# Exploring a nanobody's CDR3 against a DUF982 protein

The target is a DUF982 domain-containing protein from Paracoccus.

Target sequence: MPRITIRPVTYEEHAGKFRTVTDARGIGTALMMYCDPDDPAYQRAAEACLELEGGSADAEQVRFDFIAALEAAGVFVRDP

Starting nanobody, numbered sequentially along the chain: QVQLQESGGGLVQAGGSLRLSCAASRSISSLSSINWYRQPPGMQRELVATITNDGIINYADSVKGRFTISRDRARNTVYLQMNSLKPEDTGVYYCNALKIVESLPVHLSYWGQGTQVTVSS

Here is the predicted structure of the unmutated complex.
Amino acid sequence: MPRITIRPVTYEEHAGKFRTVTDARGIGTALMMYCDPDDPAYQRAAEACLELEGGSADAEQVRFDFIAALEAAGVFVRDP
Amino acid sequence: QVQLQESGGGLVQAGGSLRLSCAASRSISSLSSINWYRQPPGMQRELVATITNDGIINYADSVKGRFTISRDRARNTVYLQMNSLKPEDTGVYYCNALKIVESLPVHLSYWGQGTQVTVSS
């Protein structure tokens, strides 16, 4: 089943090690790993992630919300 | 995004009854469960009742036999019928919805603003 993807997001997993994410599963994994579920930025990005999986999302808006959630969690995003 | 609005709280004497309603802004068929929590004065919030999308119902031991959770899919509303109320049932009652998608590791939890229930002796 074809999946809607986003322009890649590369973030620092830990010092000097980077991970690149392009799809809803990768987004969801990163959100659950790093973000506080009570943070409004997590809430927006998680909603966006579900919409991307469901095929109804604006990929650039999803990317923006995801980056915002990572940054709110203190995660460095390279070349946003 | 799901918005939840509780109603039906108020002041009631011990032994009385209240019916709480939780209206959802989207179809409740798209949610994994709808739950009632309560927060007694000075205590942590506790689960009271849950109804899953497929109809599995669970209650806290403290309310079994007195409280009944039900839903009306056509009105996107979940109810909590509270009978034989006791002073210890006093608290703010919150509606909560959980959305889980099996294919993704994210979970979403939505909360209403709460409705006060006060049971006088």
């Amino acid at each position: 089943m074809p999946r809607i993807t986003i322009r890649p997001v590369t973030y620092e997993e830990h010092a000097g090690k980077f991970r690149t994410v392009t799809d809803a599963r990768g987004i969801g994994t990163a959100l659950m790993m790093y973000c506080d579920p009570d943070d409004p930025a997590y809430q927006r990005a998680a909603e966006a992630c579900l919409e991307l999986e469901g095929g109804s999302a604006d990929a650039e808006q999803v990317r923006f919300d995801f980056i915002a959630a990572l940054e709110a969690a203190g995660v460095f995003v390279r070349d946003p | 995004q799901v918005q939840l609005q509780e109603s039906g709280g108020g002041l009631v004497q011990a032994g009385g009854s209240l019916r709480l309603s939780c209206a959802a802004s989207r179809s409740i068929s798209s949610l994994s469960s709808i739950n009632w929590y309560r927060q007694p004065p000075g205590m942590q919030r506790e689960l009271v009742a849950t109804i899953t999308n497929d109809g599995i119902i669970n209650y806290a031991d403290s309310v079994k036999g007195r409280f009944t959770i039900s839903r009306d899919r056509a009105r996107n509303t979940v109810y909590l019928q509270m009978n034989s109320l006791k002073p210890e049932d006093t608290g703010v009652y919150y509606c909560n919805a959980l959305k889980i998608v099996e294919s993704l590791p994210v979970h979403l939890s939505y909360w209403g603003q709460g409705t006060q229930v006060t049971v006088s002796s």

All structures and changes in binding described here are computed predictions, not laboratory measurements.

## 1. S103K/Y110N

Both swaps lie in the binder's CDR3 loop. S103 hydrogen bonds to target E53 and, through the backbone, to target R25, while Y110 rests against target E47 and hydrogen bonds to it.

S103K/Y110N is predicted to be a far worse binder, so the starting design remains the parent sequence. The candidate has no reliable placement on the target. Lost bonds to the glutamates may be responsible, but the two swaps cannot be judged separately.

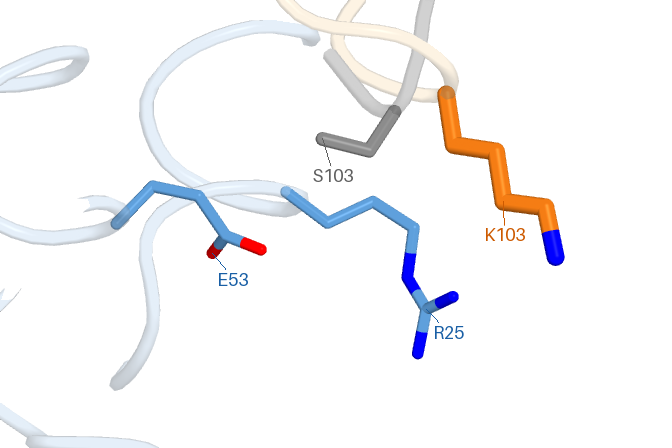
S103K near target R25 and E53, with the old side chain gray, the new one orange and target residues blue. The close-ups each come from a single predicted structure, whose polar contacts are dashed; the text follows the consensus of the predictions, so the two can differ.

## 2. V101N/S103I

Binder V101 lies against target L50, and S103 bonds to target R25 and E53.

The predicted interaction between the target and this variant is essentially unaffected, and the parent sequence stays. N101 still meets target L50, although binder L108 no longer does. I103 keeps the backbone bond to R25 and gives up the bond to E53, which suggests that the serine hydroxyl is dispensable.

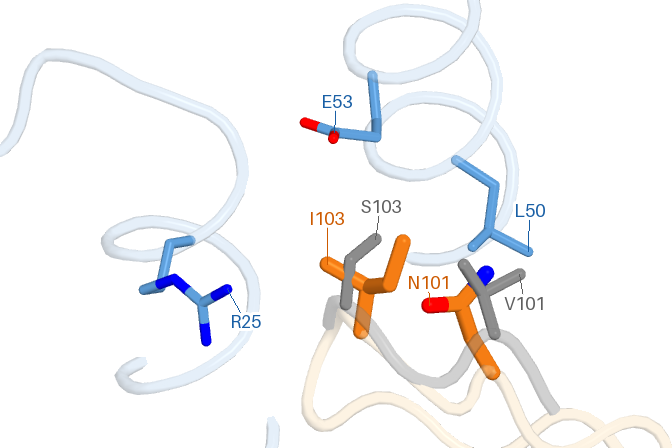
V101N and S103I with target R25, L50 and E53.

## 3. L104G/Y110R

Binder L104 nestles among A24, R25, C49, L50 and E53 on the target's helices, and Y110 pairs with target E47.

The candidate is expected to bind far more loosely than the parent sequence and is dropped. No convincing complex emerges. Glycine would vacate the space that leucine fills, a plausible cause, though losing the tyrosine may also matter.

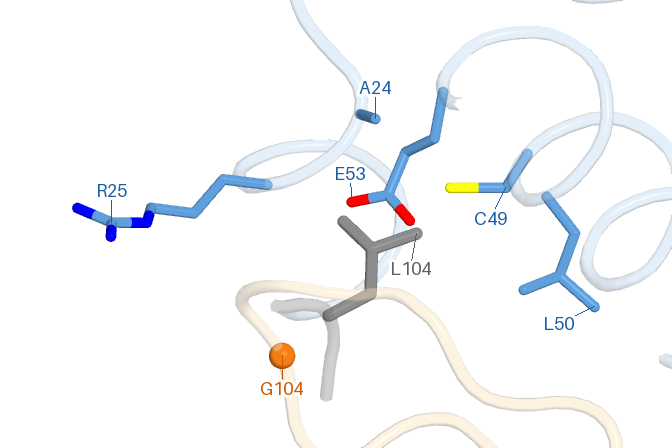
L104G among target A24, R25, C49, L50 and E53.

## 4. V106Q/Y110E

Binder V106 occupies a nonpolar patch formed by target G28, L31, M32 and L50. Y110 leans on target E47.

In the prediction, V106Q/Y110E leaves the nanobody binding far less tightly, and it is discarded. Its position on the target is uncertain. Glutamine would bring a polar amide into a greasy site, and glutamate would put a negative charge beside E47, so either could be at fault.

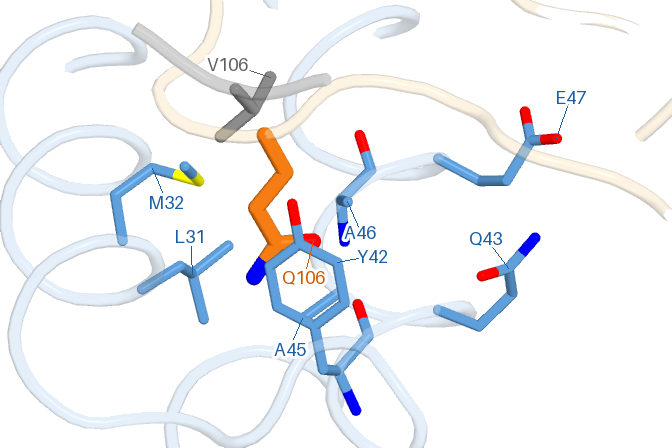
V106Q laid onto the parent's pose, with nearby target residues including L31, M32, Y42 and A46.

## 5. S109T

Binder S109 only grazes target Q43. Threonine keeps its hydroxyl and adds a methyl group.

S109T is predicted to be a neutral change and is not adopted. T109 makes the same marginal contact, so the extra methyl probably finds little to press against.

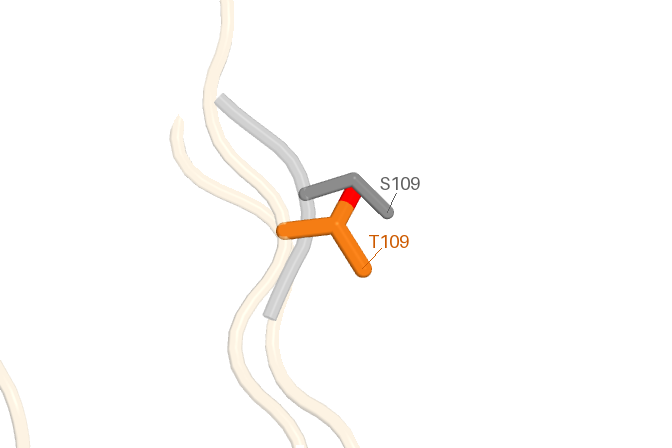
S109T, with no target residue close enough to be drawn.

## 6. S109P/Y110G

Binder S109 sits at the edge of target Q43, and its neighbour Y110 presents a ring and a hydroxyl to target E47.

The modelled interaction suffers greatly, and the parent sequence is retained. No dependable arrangement appears. Proline restricts the backbone, while glycine loosens it and removes the ring, so a distorted loop and lost E47 contacts are both possible explanations.

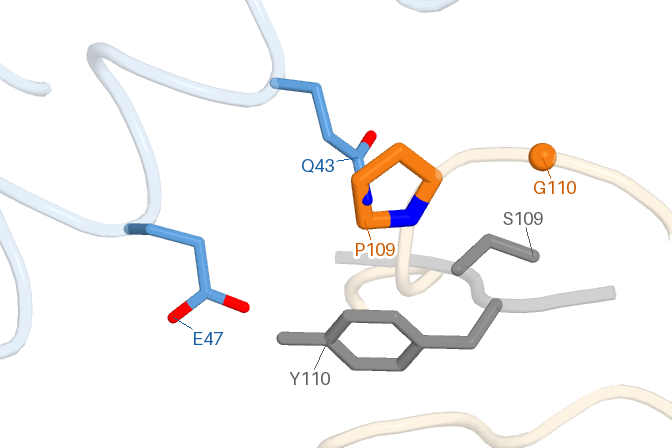
S109P and Y110G laid onto the parent's pose beside target Q43 and E47.

## 7. V106I/S109T

Binder V106 touches target G28, L31, M32 and L50, while S109 brushes target Q43. Each swap adds one carbon.

This candidate is expected to bind more tightly than the parent sequence and replaces it. I106 keeps G28 but trades the other partners for target A46 and C49, and T109 forms a backbone hydrogen bond to Q43. Since S109T alone is neutral, isoleucine probably drives the gain by filling the space between the helices better, although the swaps may cooperate.

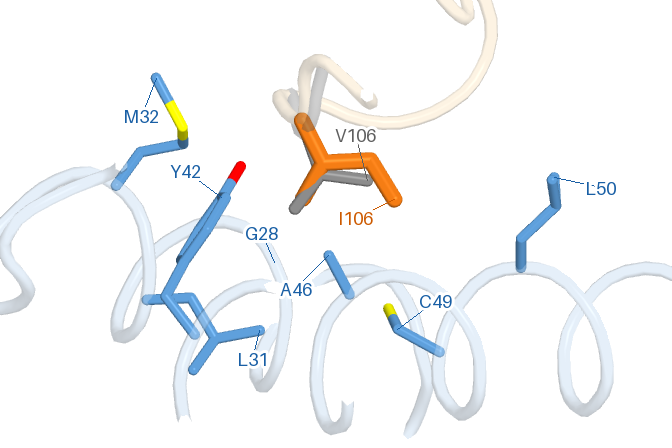
V106I with target G28, L31, M32, Y42, A46, C49 and L50.

## 8. K99W/I106S

Binder K99 lies along target L50, and I106 fits against target G28, A46 and C49.

As modelled, K99W/I106S leaves the nanobody holding the target far less tightly, so neither swap is kept. The candidate cannot be placed with confidence. Small, polar serine probably suits the nonpolar site poorly, and bulky tryptophan could add crowding.

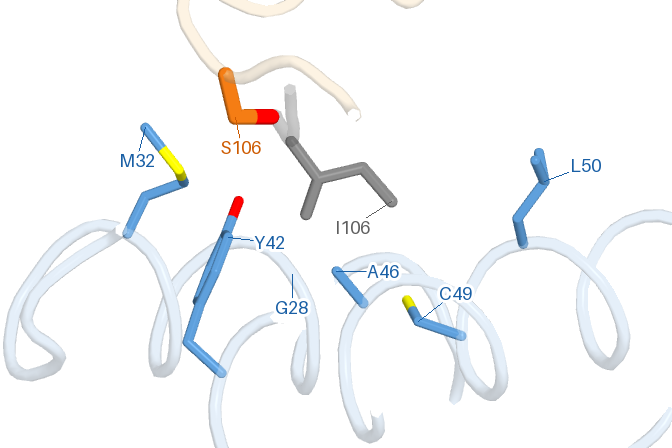
I106S laid onto the parent's pose among target G28, M32, Y42, A46, C49 and L50.

## 9. L98R/T109S

Binder L98 has no consistent contact with the target, and T109 makes a backbone hydrogen bond to target Q43.

L98R/T109S is probably a neutral change, according to the prediction, and the parent sequence stands. R98 finds no steady partner either, and the binder's framework residue Q1 stops resting on target E47. S109 preserves the Q43 bond, which apparently does not need threonine's methyl.

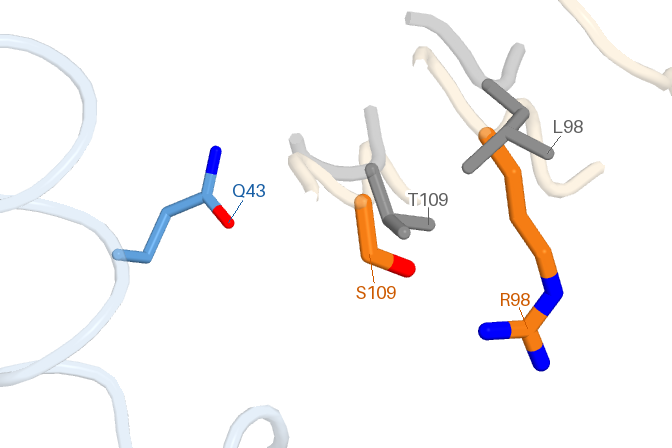
L98R and T109S with target Q43.

## 10. P105T

Binder P105 sits against G28 and T29 on a target helix.

The predicted interaction benefits, and P105T joins the parent sequence. T105 now contacts target M32, and its neighbours adjust. Binder L104 gains target R25 and loses C49, I106 exchanges target G28 for L50, and L108 picks up target Q43. Removing proline's rigid ring may let the loop settle more comfortably.

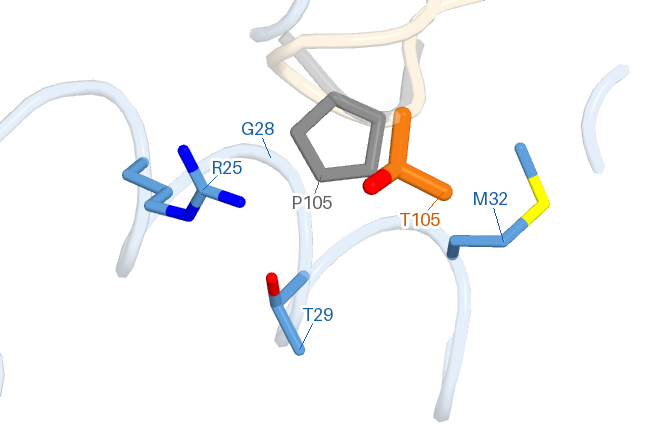
P105T with target R25, G28, T29 and M32.

## 11. I106V/Y110D

Binder I106 now touches target A46, C49 and L50, and Y110 hydrogen bonds to target E47.

Binding is expected to be far looser than with the parent sequence, and the candidate is set aside. It yields no trustworthy pose. Because the starting design tolerates valine at 106, suspicion falls mainly on the aspartate, whose charge could repel E47.

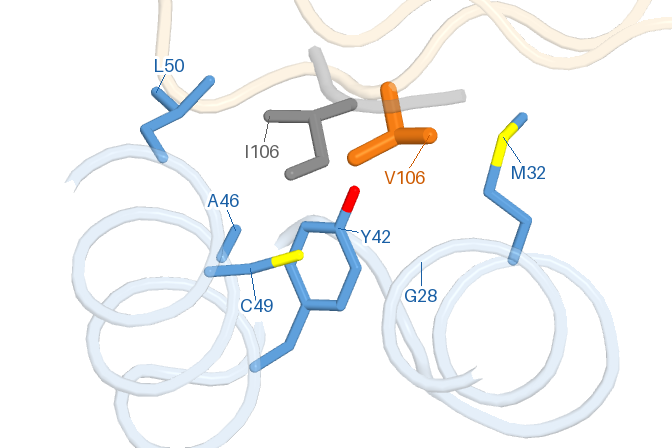
I106V with target G28, M32, Y42, A46, C49 and L50.

## 12. S103N/T105N

Binder S103 by now only skims target R25, and T105 rests on target M32.

In the prediction, S103N/T105N leaves the nanobody binding about as tightly, so the parent sequence is unchanged. N103 makes a backbone hydrogen bond to R25, and N105 keeps M32 while bonding to target T29. Binder H107 loses its contact with M32. That loss, or the cost of stripping water from the amides, may cancel the new bonds.

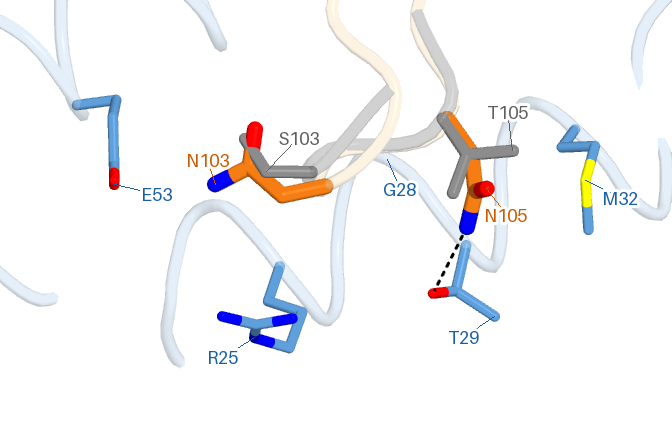
S103N and T105N with target R25, G28, T29, M32 and E53.

## 13. V101W/L104V

Binder V101 meets target L50, while L104 reaches target A24, R25 and E53.

V101W/L104V is predicted to be a much worse binder and goes no further. Its contacts cannot be reliably assigned. Valine is shorter than leucine and branches nearer the backbone, so it may underfill the site at 104, while tryptophan may be too large at 101.

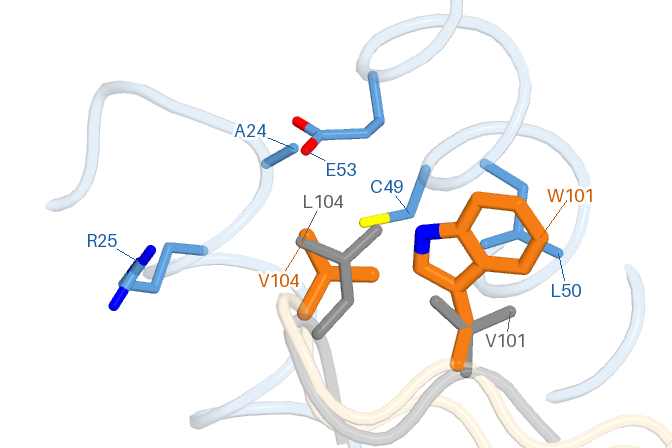
V101W and L104V with target A24, R25, C49, L50 and E53.

## 14. L104F

Binder L104, lying against target A24, R25 and E53, is exchanged for an aromatic residue.

The computed interaction suffers, and leucine stays. F104 touches the same target residues, so the contacts do not explain the decline. Perhaps a flat, rigid ring matches this surface less well than a branched chain.

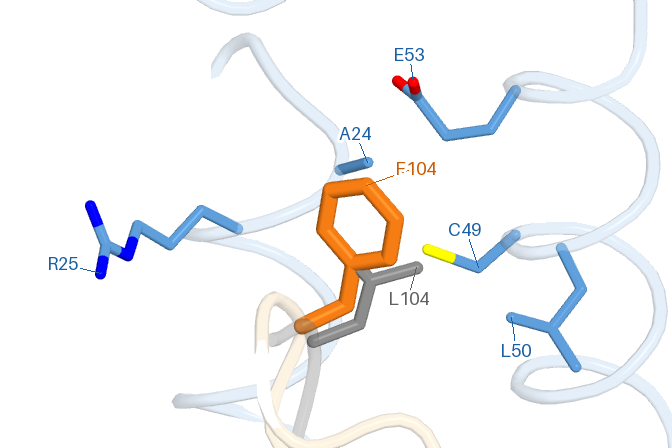
L104F with target A24, R25, C49, L50 and E53.

## 15. K99Y/T105W

Binder K99 contacts target L50, and T105 contacts target M32. Both become aromatic.

The candidate is expected to bind on par with the parent sequence and is not carried forward. Y99 and W105 keep those partners, while binder H107 loses M32. Both positions seem to have room for a ring, but the added bulk finds nothing new to touch.

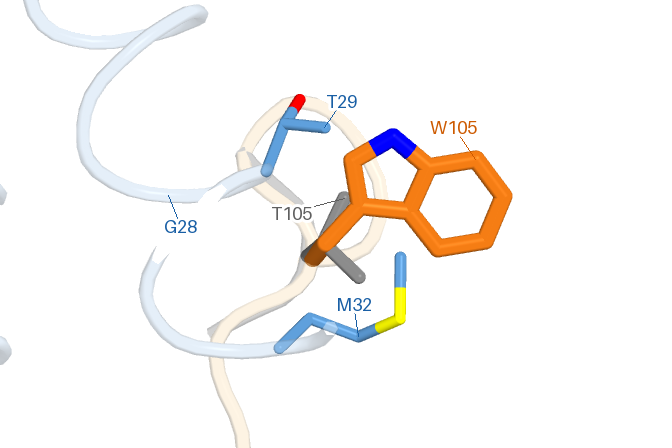
T105W with target G28, T29 and M32.

## 16. K99L/H107R

Binder K99 lies against target L50. H107 touches target M32 and forms a backbone hydrogen bond to target Y42.

As modelled, K99L/H107R leaves the nanobody binding more tightly, and it becomes the parent sequence. R107 keeps the Y42 bond and extends to a target loop, resting on P37 and forming a salt bridge with D38. L99 hardly reaches L50. Elsewhere, binder L104 gains target C49 and L50 as I106 loses them, T105 bonds to the backbone of target G28, and L108 leaves target Q43. The new charge pair is a likely contributor, although neither swap is tested alone.

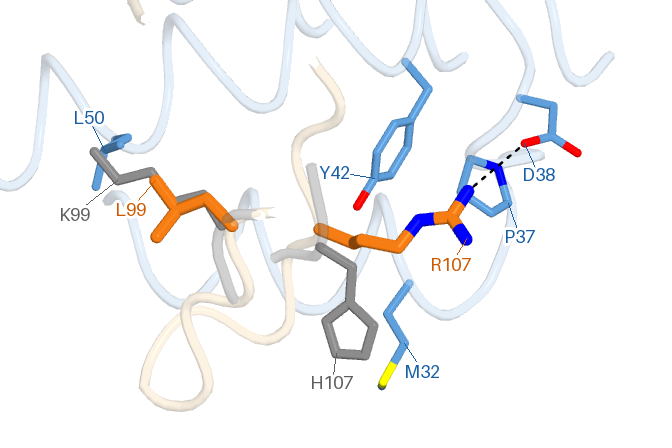
K99L and H107R with target M32, P37, D38, Y42 and L50.

## 17. R107K/L108F

Binder R107 engages target P37, D38 and Y42, and L108 lies across target A46, E47 and L50.

R107K/L108F is predicted to be a far worse binder and is rejected. K107 keeps P37 and Y42 and adds target M32, but lacks the D38 salt bridge. F108 retains leucine's partners, yet binder Y110 loses its hydrogen bond to E47. Binder T105 and I106 also rearrange around target G28, T29 and M32. Lysine may lack arginine's reach, and the ring may disturb the fit around E47.

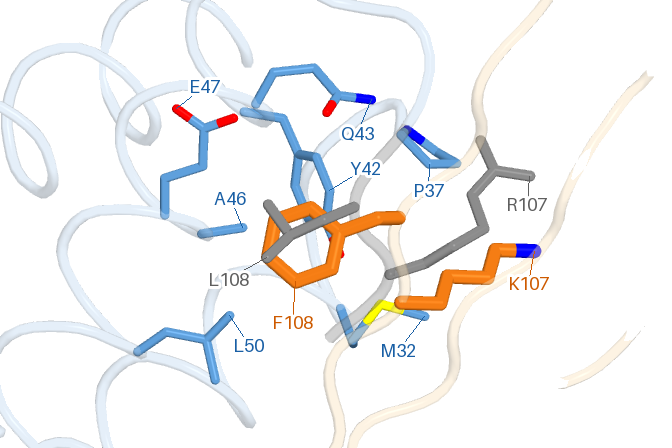
R107K and L108F with target M32, P37, Y42, Q43, A46, E47 and L50.

## 18. L104A/R107Y

Binder L104 is surrounded by target A24, R25, C49, L50 and E53, while R107 touches target P37 and Y42 and pairs with D38.

The predicted interaction suffers severely, so the parent sequence is kept. No credible binding mode is found. Alanine removes most of leucine's nonpolar surface and tyrosine cannot supply the salt bridge, so both may contribute.

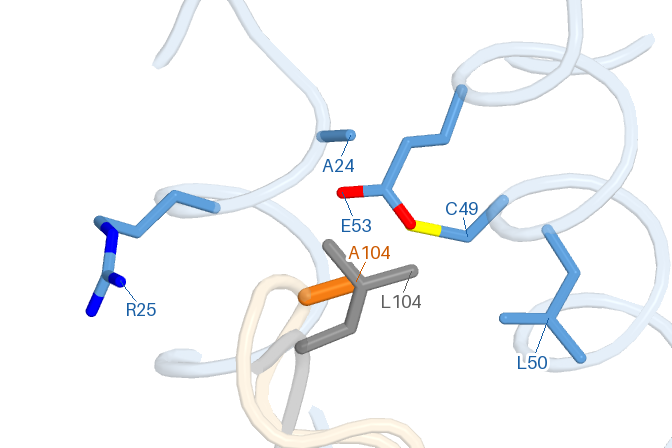
L104A with target A24, R25, C49, L50 and E53.

## 19. T105I/Y110K

Binder T105 hydrogen bonds to the backbone of target G28 and T29 and touches M32. Y110 lies against target E47 and bonds to it.

The candidate is expected to bind more loosely than the parent sequence and is not kept. I105 contacts target R25, T29 and M32 without those hydrogen bonds, and K110 forms a salt bridge with E47. Binder I106 regains target L50, while R107 adds packing against target Y42 and a backbone bond to Q43. These gains apparently fail to make up for losing threonine's hydroxyl, the tyrosine side chain, or both.

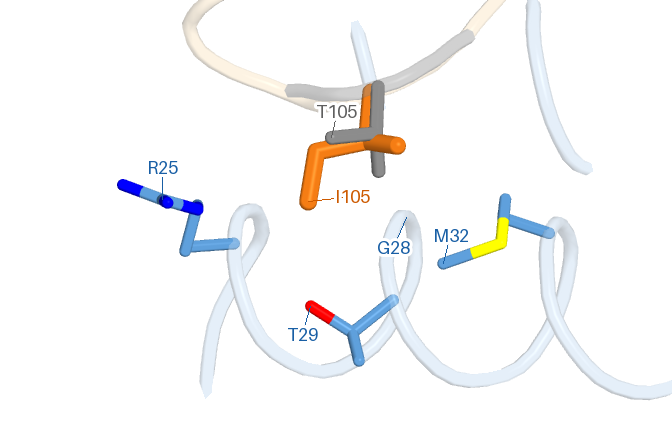
T105I with target R25, G28, T29 and M32.

## The resulting design

The best design overall is candidate 16, which carries K99L/P105T/V106I/H107R/S109T relative to the start. It is predicted to bind far better than the starting nanobody, with moderate confidence in the modelled interface.

Final sequence: QVQLQESGGGLVQAGGSLRLSCAASRSISSLSSINWYRQPPGMQRELVATITNDGIINYADSVKGRFTISRDRARNTVYLQMNSLKPEDTGVYYCNALLIVESLTIRLTYWGQGTQVTVSS

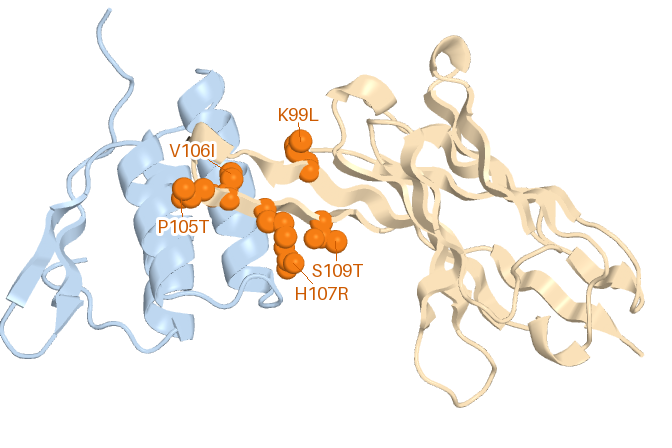
The whole final complex, with the target pale blue, the binder pale orange and the side chains that differ from the start as orange spheres.

## What this target wants from a binder

The predictions favor an interface carried by CDR3 positions 104 to 110, supported by binder V101 on target L50 and a backbone bond from binder Q1 to target E47. Against the target's helices, they favor branched nonpolar side chains: leucine at 104 and 108, and isoleucine at 106.

Around this core, they favor threonine over proline at binder position 105, arginine at 107 to reach target D38, and tyrosine at 110 against target E47. Every candidate that replaces Y110 fares worse, although each also carries another swap. Binder positions 98, 99, 103 and 109 appear more tolerant.

The predictions argue against an aromatic ring at 104. With less certainty, because the swaps come in pairs, they also discourage shrinking 104, making 106 polar, enlarging 108, giving up the salt bridge at 107, or placing an acid at 110.